# Substitutions in a nanobody against a PatA-like N-terminal domain

The target is a bacterial PatA-like N-terminal domain-containing protein.

Target sequence: MNMARSGKISSGMSGELIYINPVELFQLINSGGKSGKVDLIFHDGHATILFKEGEIIHASFADLKGKEALFALLSKRKGSFTYNTELAKKYEDLPVLGGFMGLLMEGLQRLDEEQGK

Starting nanobody, numbered sequentially along the chain: DVQLVESGGGLVQAGGSLGLSCAASGTTIGENPVGWYRQAPGKQREMVATSINSGILVYADSAKGRFTISRDNAKNTVYLQMNSLKPEDTAVYYCNYVDKDDVEPFRNYWGQGTQVTVSS

Predicted structure:
């Protein structure tokens, strides 16, 4: 990975989505069992994803939330992200949105159906 | 009640400059994400500039080198300085705020918008 820290991030990493797309980024966080907050900035909105021990416990994107927000991100290829490994304690008890692999498969299946039109 | 009030819009000649402000009330901006978006007639809303925190700034390609986002936490206000304005910058400009501490975490808030018109 040829990404570098892009600023004054105290604990985490940042980069451009043209080098690591959202699916790859989320898979890295999931496979590492990591927690924290991802901010993703697109030309059409701002997304926030919370992870706890690799599982997604929150997703928001512009005016969307939950699974709809998450699925809208999976096809994004241009934008910026910042990952902070700290997860505020008030979010630690949020329920998972679903099992990570199940969410990913459902979202990618939706993308395949849209493209097969 | 969180409110965002934009001001500073108006009519300006091409090549000119204009400064927008977004005053927040009912919340403290702090290190929360803030941004500026715009919507021209018949087009979808688009991001112009985002400050994820005070240290990380993101600009749309169309704004790079001409626009500057900044924040003043003492005044609880976000700014967009727009220079070298072009007719294509004509749009309603909206302030965006993401409140990480709300009851619904990371809820997006939007201002009412301020009209910017750039005459050729």
């Amino acid at each position: 990975m040829n990404m570098a820290r892009s600023g004054k991030i105290s604990s985490g990493m940042s980069g451009e989505l043209i080098y690591i797309n959202p699916v790859e980024l989320f898979q890295l966080i999931n496979s590492g069992g990591k927690s924290g907050k991802v901010d993703l900035i697109f030309h059409d909105g701002h997304a926030t994803i919370l992870f706890k021990e690799g599982e997604i416990i929150h997703a928001s994107f512009a005016d969307l939330k939950g699974k709809e927000a998450l699925f809208a991100l999976l096809s994004k290829r241009k934008g910026s992200f910042t990952y902070n490994t700290e997860l505020a304690k008030k979010y630690e008890d949020l329920p998972v949105l679903g099992g990570f692999m199940g969410l990913l498969m459902e979202g990618l299946q939706r993308l395949d159906e849209e493209q097969g039109k | 009640d969180v409110q965002l009030v934009e001001s500073g819009g108006g009519l300006v000649q091409a090549g000119g400059s204009l400064g927008l402000s977004c005053a927040a009330s009912g919340t403290t901006i702090g290190e929360n994400p803030v941004g500026w978006y715009r919507q021209a007639p018949g087009k979808q809303r688009e991001m112009v500039a985002t400050s994820i925190n005070s240290g990380i700034l993101v600009y749309a390609d169309s704004a790079k080198g001409r626009f500057t986002i900044s924040r003043d936490n003492a005044k609880n206000t976000v700014y967009l300085q727009m220079n070298s304005l072009k007719p294509e910058d004509t749009a309603v400009y909206y302030c965006n705020y993401v409140d990480k501490d709300d009851v619904e975490p990371f809820r997006n808030y939007w201002g009412q918008g301020t009209q910017v018109t750039v005459s050729s």

Nothing here is measured: all structures and effects on binding are computational predictions.

## D101→V

Consider D101→V in the nanobody's CDR3. Relative to the working design, at this point the starting sequence, predicted affinity is sharply lowered. D101 forms a salt bridge with target K90, which valine cannot do, and the mutant has no reliable binding mode. The charge pair probably helps anchor the loop. D101 stays.

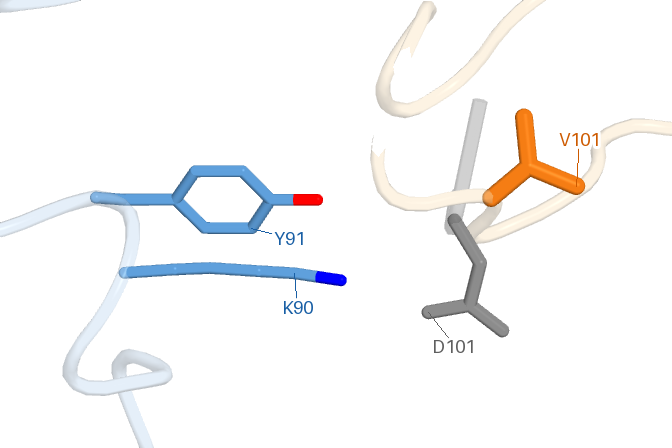
D101→V beside target K90 and Y91, with the old side chain in gray, the new one in orange and target residues in blue. Only one of the repeated predictions is pictured each time, with dashes for its possible hydrogen bonds; only those that persist from model to model count as bonds in the text.

## E104→D

E104→D, also in CDR3, is predicted to favor complex formation. Aspartate keeps the salt bridge that glutamate makes with target K65 and also rests against that lysine. A side chain shorter by one methylene may hold the charge pair more compactly in this loop. The mutant becomes the working design.

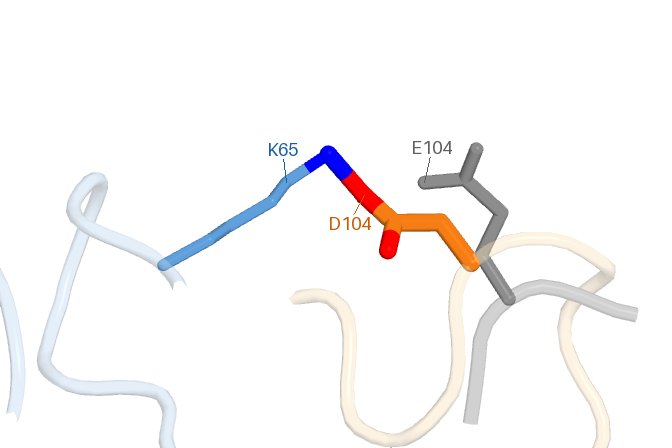
E104→D beside target K65.

## I52→W and N108→S

The computed binding call for I52→W with N108→S is a large loss. In CDR2, I52 lies against target D39 and I41 on a β-strand. In CDR3, N108 touches target A62 and hydrogen-bonds to its backbone. The mutant cannot be placed on the target with confidence. Tryptophan may be too bulky, or serine too short to reach A62, and the pairing leaves the cause open. Both are discarded.

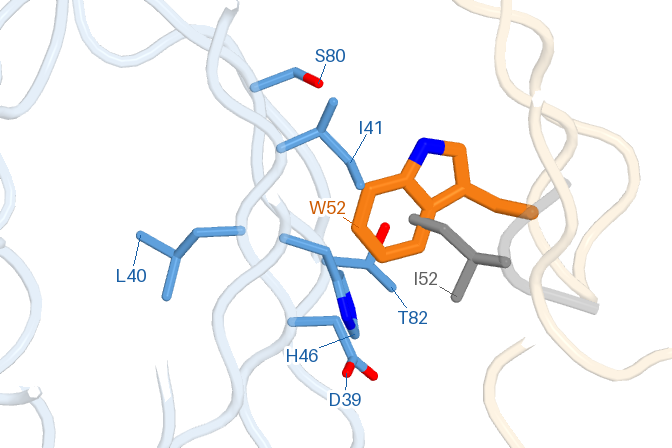
I52→W with target D39, L40, I41, H46, S80 and T82.

## K100→Q

Of the two, the working design and its K100→Q mutant, the better predicted binder is the mutant. K100, in CDR3, hydrogen-bonds to target Y91 through its backbone. Glutamine preserves that bond, leans on target K37 and adds hydrogen bonds to target K37, D39 and T48. A neutral amide both donates and accepts, which plausibly suits this mixed polar patch better than a positive charge near K37. Nearby, close contact with target K65 passes from binder D104 to P105. Q100 is carried forward.

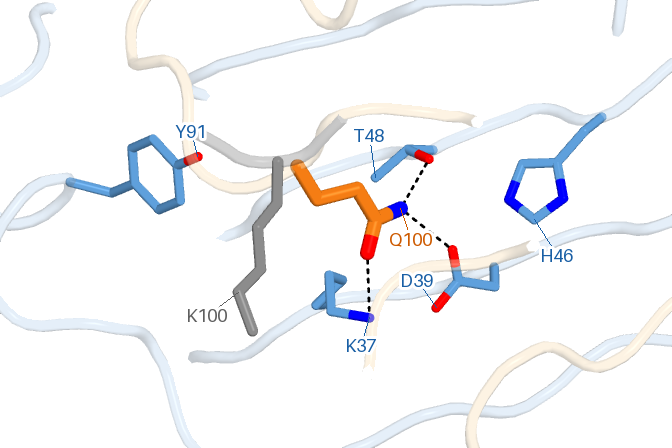
K100→Q with target K37, D39, H46, T48 and Y91.

## P33→H

Swapped into the working design, P33→H in CDR1 impairs predicted binding. Histidine meets target H46 as proline does, but the nanobody shifts on the target. Binder Q100 loses its hydrogen bonds to target K37, D39 and T48, gaining instead a backbone bond to target K90. Compact, rigid proline appears to maintain the alignment that CDR3 needs, and it is retained.

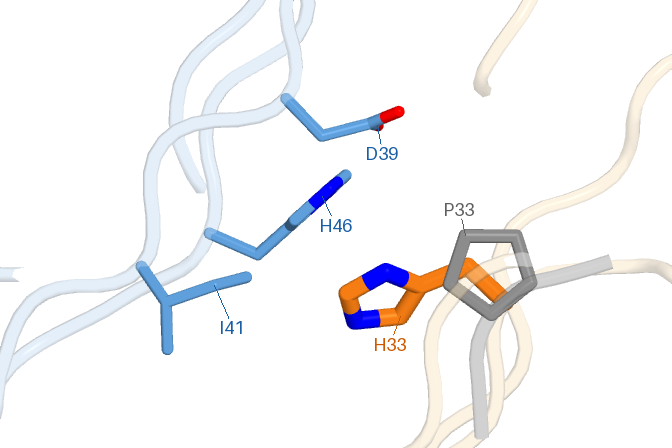
P33→H with target D39, I41 and H46.

## I52→L

Consider I52→L in CDR2. Predicted affinity falls below that of the working design. Leucine contacts the same target residues, D39 and I41, and binder N53 even gains a hydrogen bond to target K37, so the contacts do not explain the loss. One possibility is that this site prefers a side chain branched at the β-carbon, close to the backbone. I52 stays.

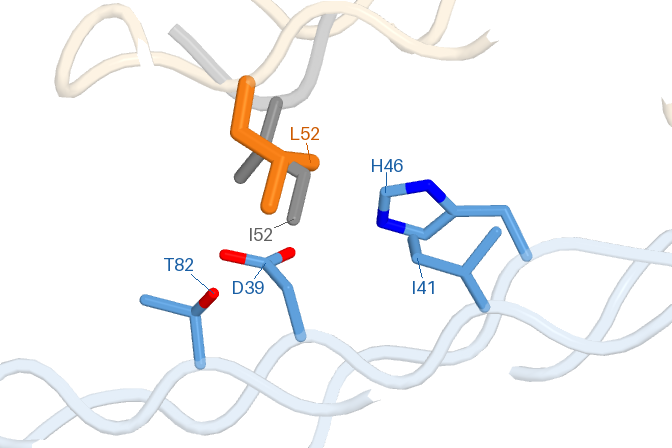
I52→L with target D39, I41, H46 and T82.

## G55→L and V103→I

Together, G55→L and V103→I likely leave complex formation about unaffected. G55 in CDR2 only grazes target R5, and leucine finds no lasting partner. In CDR3, isoleucine sits against target Y91 just as valine does. The added hydrocarbon seems to find little new surface to cover, and neither substitution is kept.

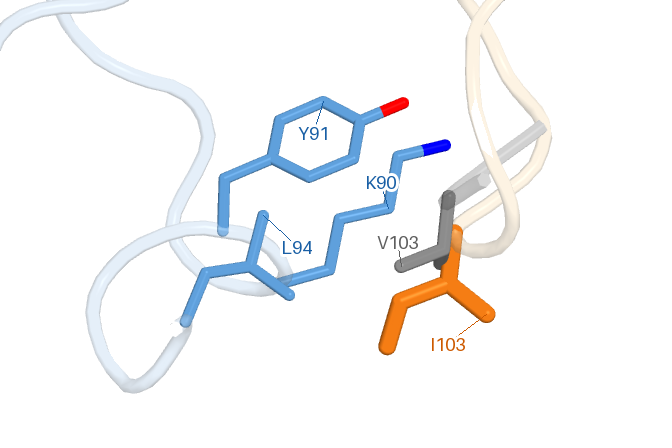
V103→I with target K90, Y91 and L94.

## T50→F

The computed binding call for T50→F in CDR2 is essentially no change. Threonine touches target I41, while phenylalanine reaches both I41 and H46. Elsewhere, binder P105 loses contact with target K65. There is evidently room for a ring, but the wider contact brings no net benefit. The working design keeps T50.

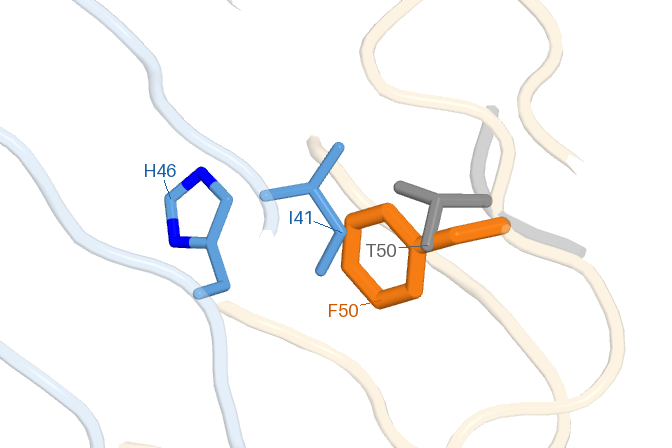
T50→F with target I41 and H46.

## I52→V and V98→I

Between the working design and the mutant carrying I52→V and V98→I, the predicted better binder is the mutant. V52 in CDR2 still contacts target D39 and I41, and I98 in CDR3 still contacts target H46. Both residues remain hydrophobic and β-branched, one losing a carbon and the other gaining one. With partners unchanged, a finer fit is a reasonable inference, though neither substitution can be credited alone. Both enter the working design.

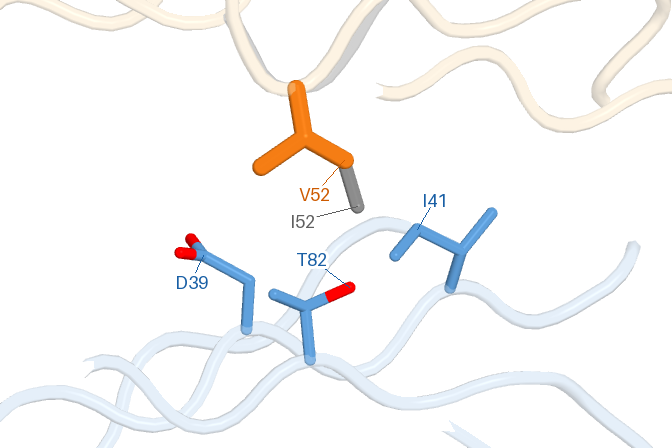
I52→V with target D39, I41 and T82.

## T50→K

Introduced into the working design, T50→K weakens predicted binding. Like phenylalanine, lysine reaches target I41 and H46, but surrounding contacts disappear: framework Y37 leaves target G45, framework M47 leaves target I41, and binder V58 leaves target S80. A long, charged side chain beside hydrophobic I41 may loosen this part of the interface. T50 remains.

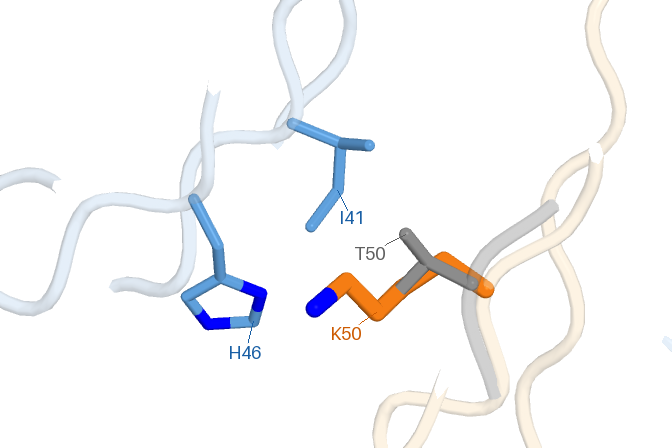
T50→K with target I41 and H46.

## V52→R and V103→E

Consider V52→R in CDR2 with V103→E in CDR3. Relative to the working design, predicted affinity drops steeply. V52 nestles against target D39 and I41, while V103 only brushes target Y91 and L94. The mutant has no dependable binding mode, although arginine might in principle pair with D39. Each substitution puts a charge beside nonpolar surface, where shedding water is costly, and either could be responsible. Both valines stay.

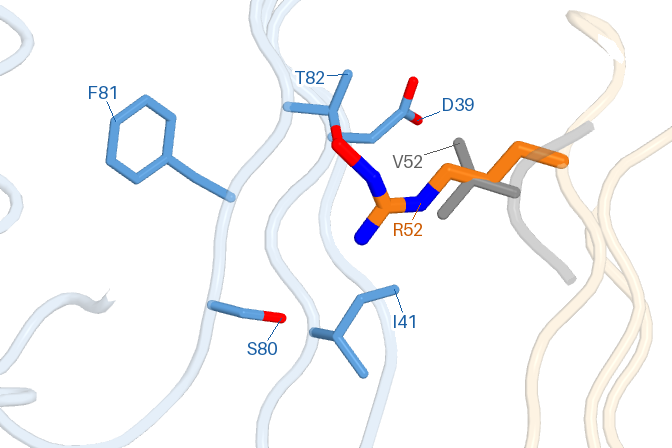
V52→R with target D39, I41, S80, F81 and T82.

## T50→I

T50→I is expected to disfavor complex formation. Isoleucine touches target I41 as threonine does, so the contacts offer no explanation. Threonine's small size or its hydroxyl may help, but neither can be essential, since phenylalanine is tolerated. The working design is unchanged.

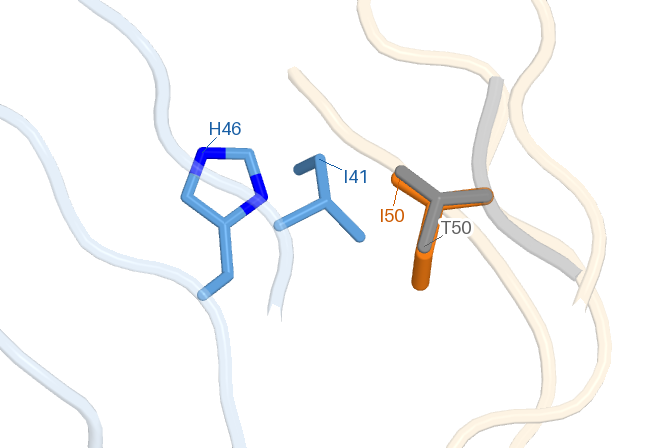
T50→I with target I41 and H46.

## T50→N and F106→L

For T50→N with F106→L, the computed binding call is a heavy loss. Asparagine preserves the contact with target I41. In CDR3, F106 lies among target T48, L50, H58 and Y91, whereas leucine keeps T48 and H58 but loses L50 and Y91. An underfilled pocket is a plausible cause, although N50 may also contribute. Neither is adopted.

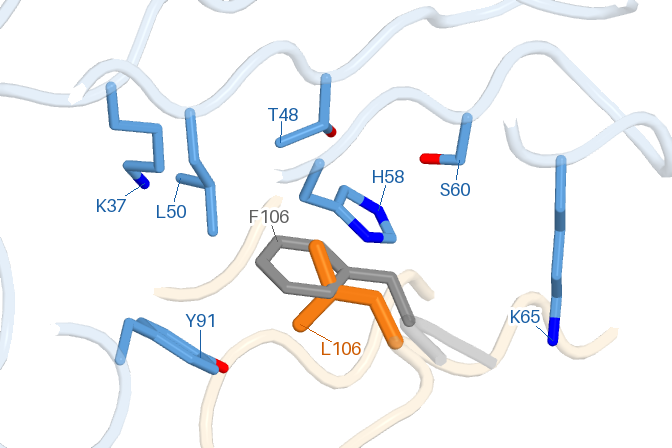
F106→L with target K37, T48, L50, H58, S60, K65 and Y91.

## P105→K and F106→W

Of the working design and the mutant with P105→K and F106→W in CDR3, the mutant is predicted to bind better. P105 rests against target K65, which lysine only skims. W106 keeps phenylalanine's contacts with target T48, L50, H58 and Y91 and adds a backbone hydrogen bond to K65. The gain comes even though binder V58 leaves target S80, and binder Q100 loses its close contact with target K37 and its hydrogen bond to D39. The larger ring may fill the pocket better, or removing proline may let the backbone adjust. The two are carried forward together.

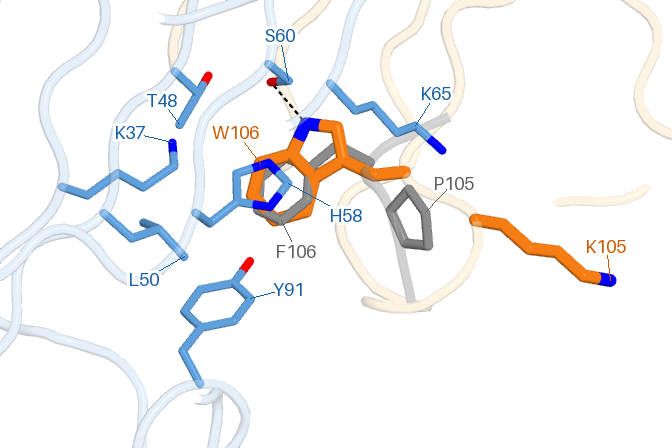
F106→W and P105→K with target K37, T48, L50, H58, S60, K65 and Y91.

## P33→Y

Placed in the working design, P33→Y severely impairs predicted binding. Tyrosine still meets target H46, and binder V103 gains contact with target K90. However, binder Q100 loses its hydrogen bonds to target K37 and T48, and framework M47 parts from target I41. As with histidine, an aromatic ring in place of proline seems to disturb contacts well beyond its own site. P33 is kept.

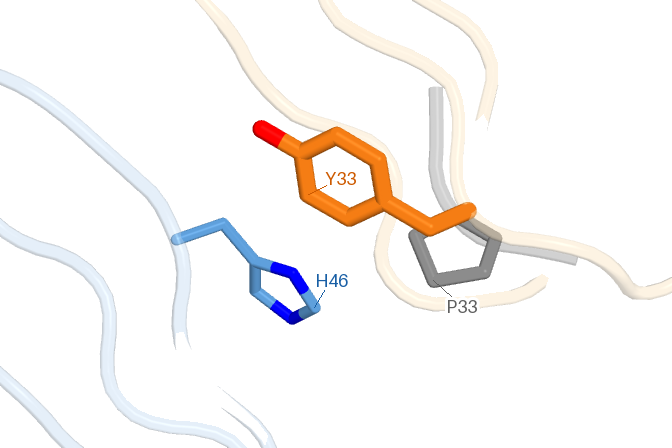
P33→Y beside target H46.

## D104→E and R107→G

Consider D104→E with R107→G, both in CDR3. Relative to the working design, predicted affinity is raised. D104 by now only grazes target K65, and the restored glutamate has no stable target contact. Neither arginine nor glycine at 107 has one either. The gains lie next door, where binder W106 settles against target K65 and binder N108 forms a hydrogen bond to target D63. The effect is probably indirect, perhaps through the backbone freedom of glycine, but the two contributions cannot be separated. Both are kept.

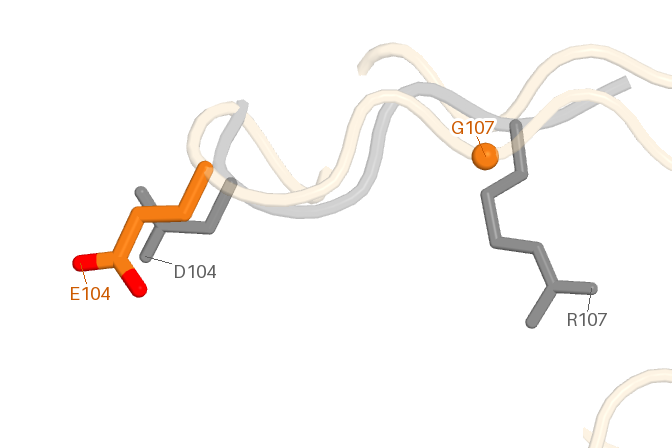
D104→E and R107→G, with no target residue near enough to be drawn.

## The resulting design

This mutant is the best design overall, with a confidently modelled interface and far better predicted binding than the start. It carries I52→V, V98→I, K100→Q, P105→K, F106→W and R107→G, while position 104 has returned to glutamate.

Final sequence: DVQLVESGGGLVQAGGSLGLSCAASGTTIGENPVGWYRQAPGKQREMVATSVNSGILVYADSAKGRFTISRDNAKNTVYLQMNSLKPEDTAVYYCNYIDQDDVEKWGNYWGQGTQVTVSS

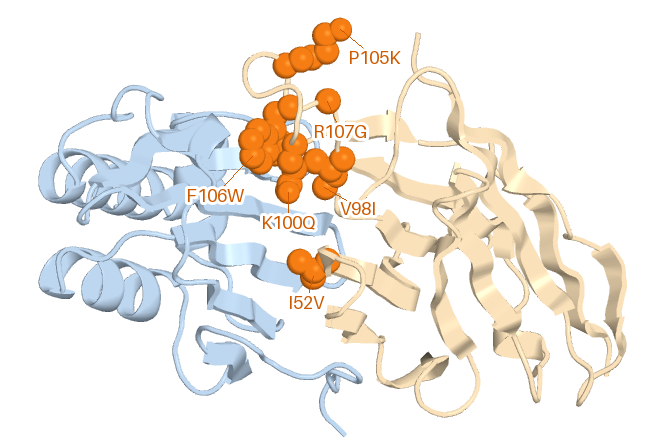
The final complex, with the target in pale blue, the nanobody in pale orange and side chains that differ from the start as orange spheres.

## What the target asks of a binder

The predictions favor a CDR3 that combines a large aromatic residue with well-placed polar groups. Binder W106 occupies the pocket formed by target T48, L50, H58, K65 and Y91, and hydrogen-bonds to target S60. Around it, the binder is best served by a neutral amide at 100 for target K37 and T48, an acid at 101 for target K90, and asparagine at 108 for target A62 and D63. Binder positions 104, 105 and 107 seem to depend on the loop's context, and the early salt bridge to target K65 proves dispensable.

Elsewhere, compact side chains are favored: binder P33 and I98 against target H46, T50 and V52 against target I41, and V103 against target Y91 and L94. Framework Y37 and M47 complete the interface at target G45 and H43.

The predictions argue against aromatic rings at binder position 33, lysine or isoleucine at 50, leucine at 52 and loss of the acid at 101. Bulk at 52, charge at 52 or 103, a smaller residue at 106 and serine at 108 are also suspect, though each appears only alongside another substitution.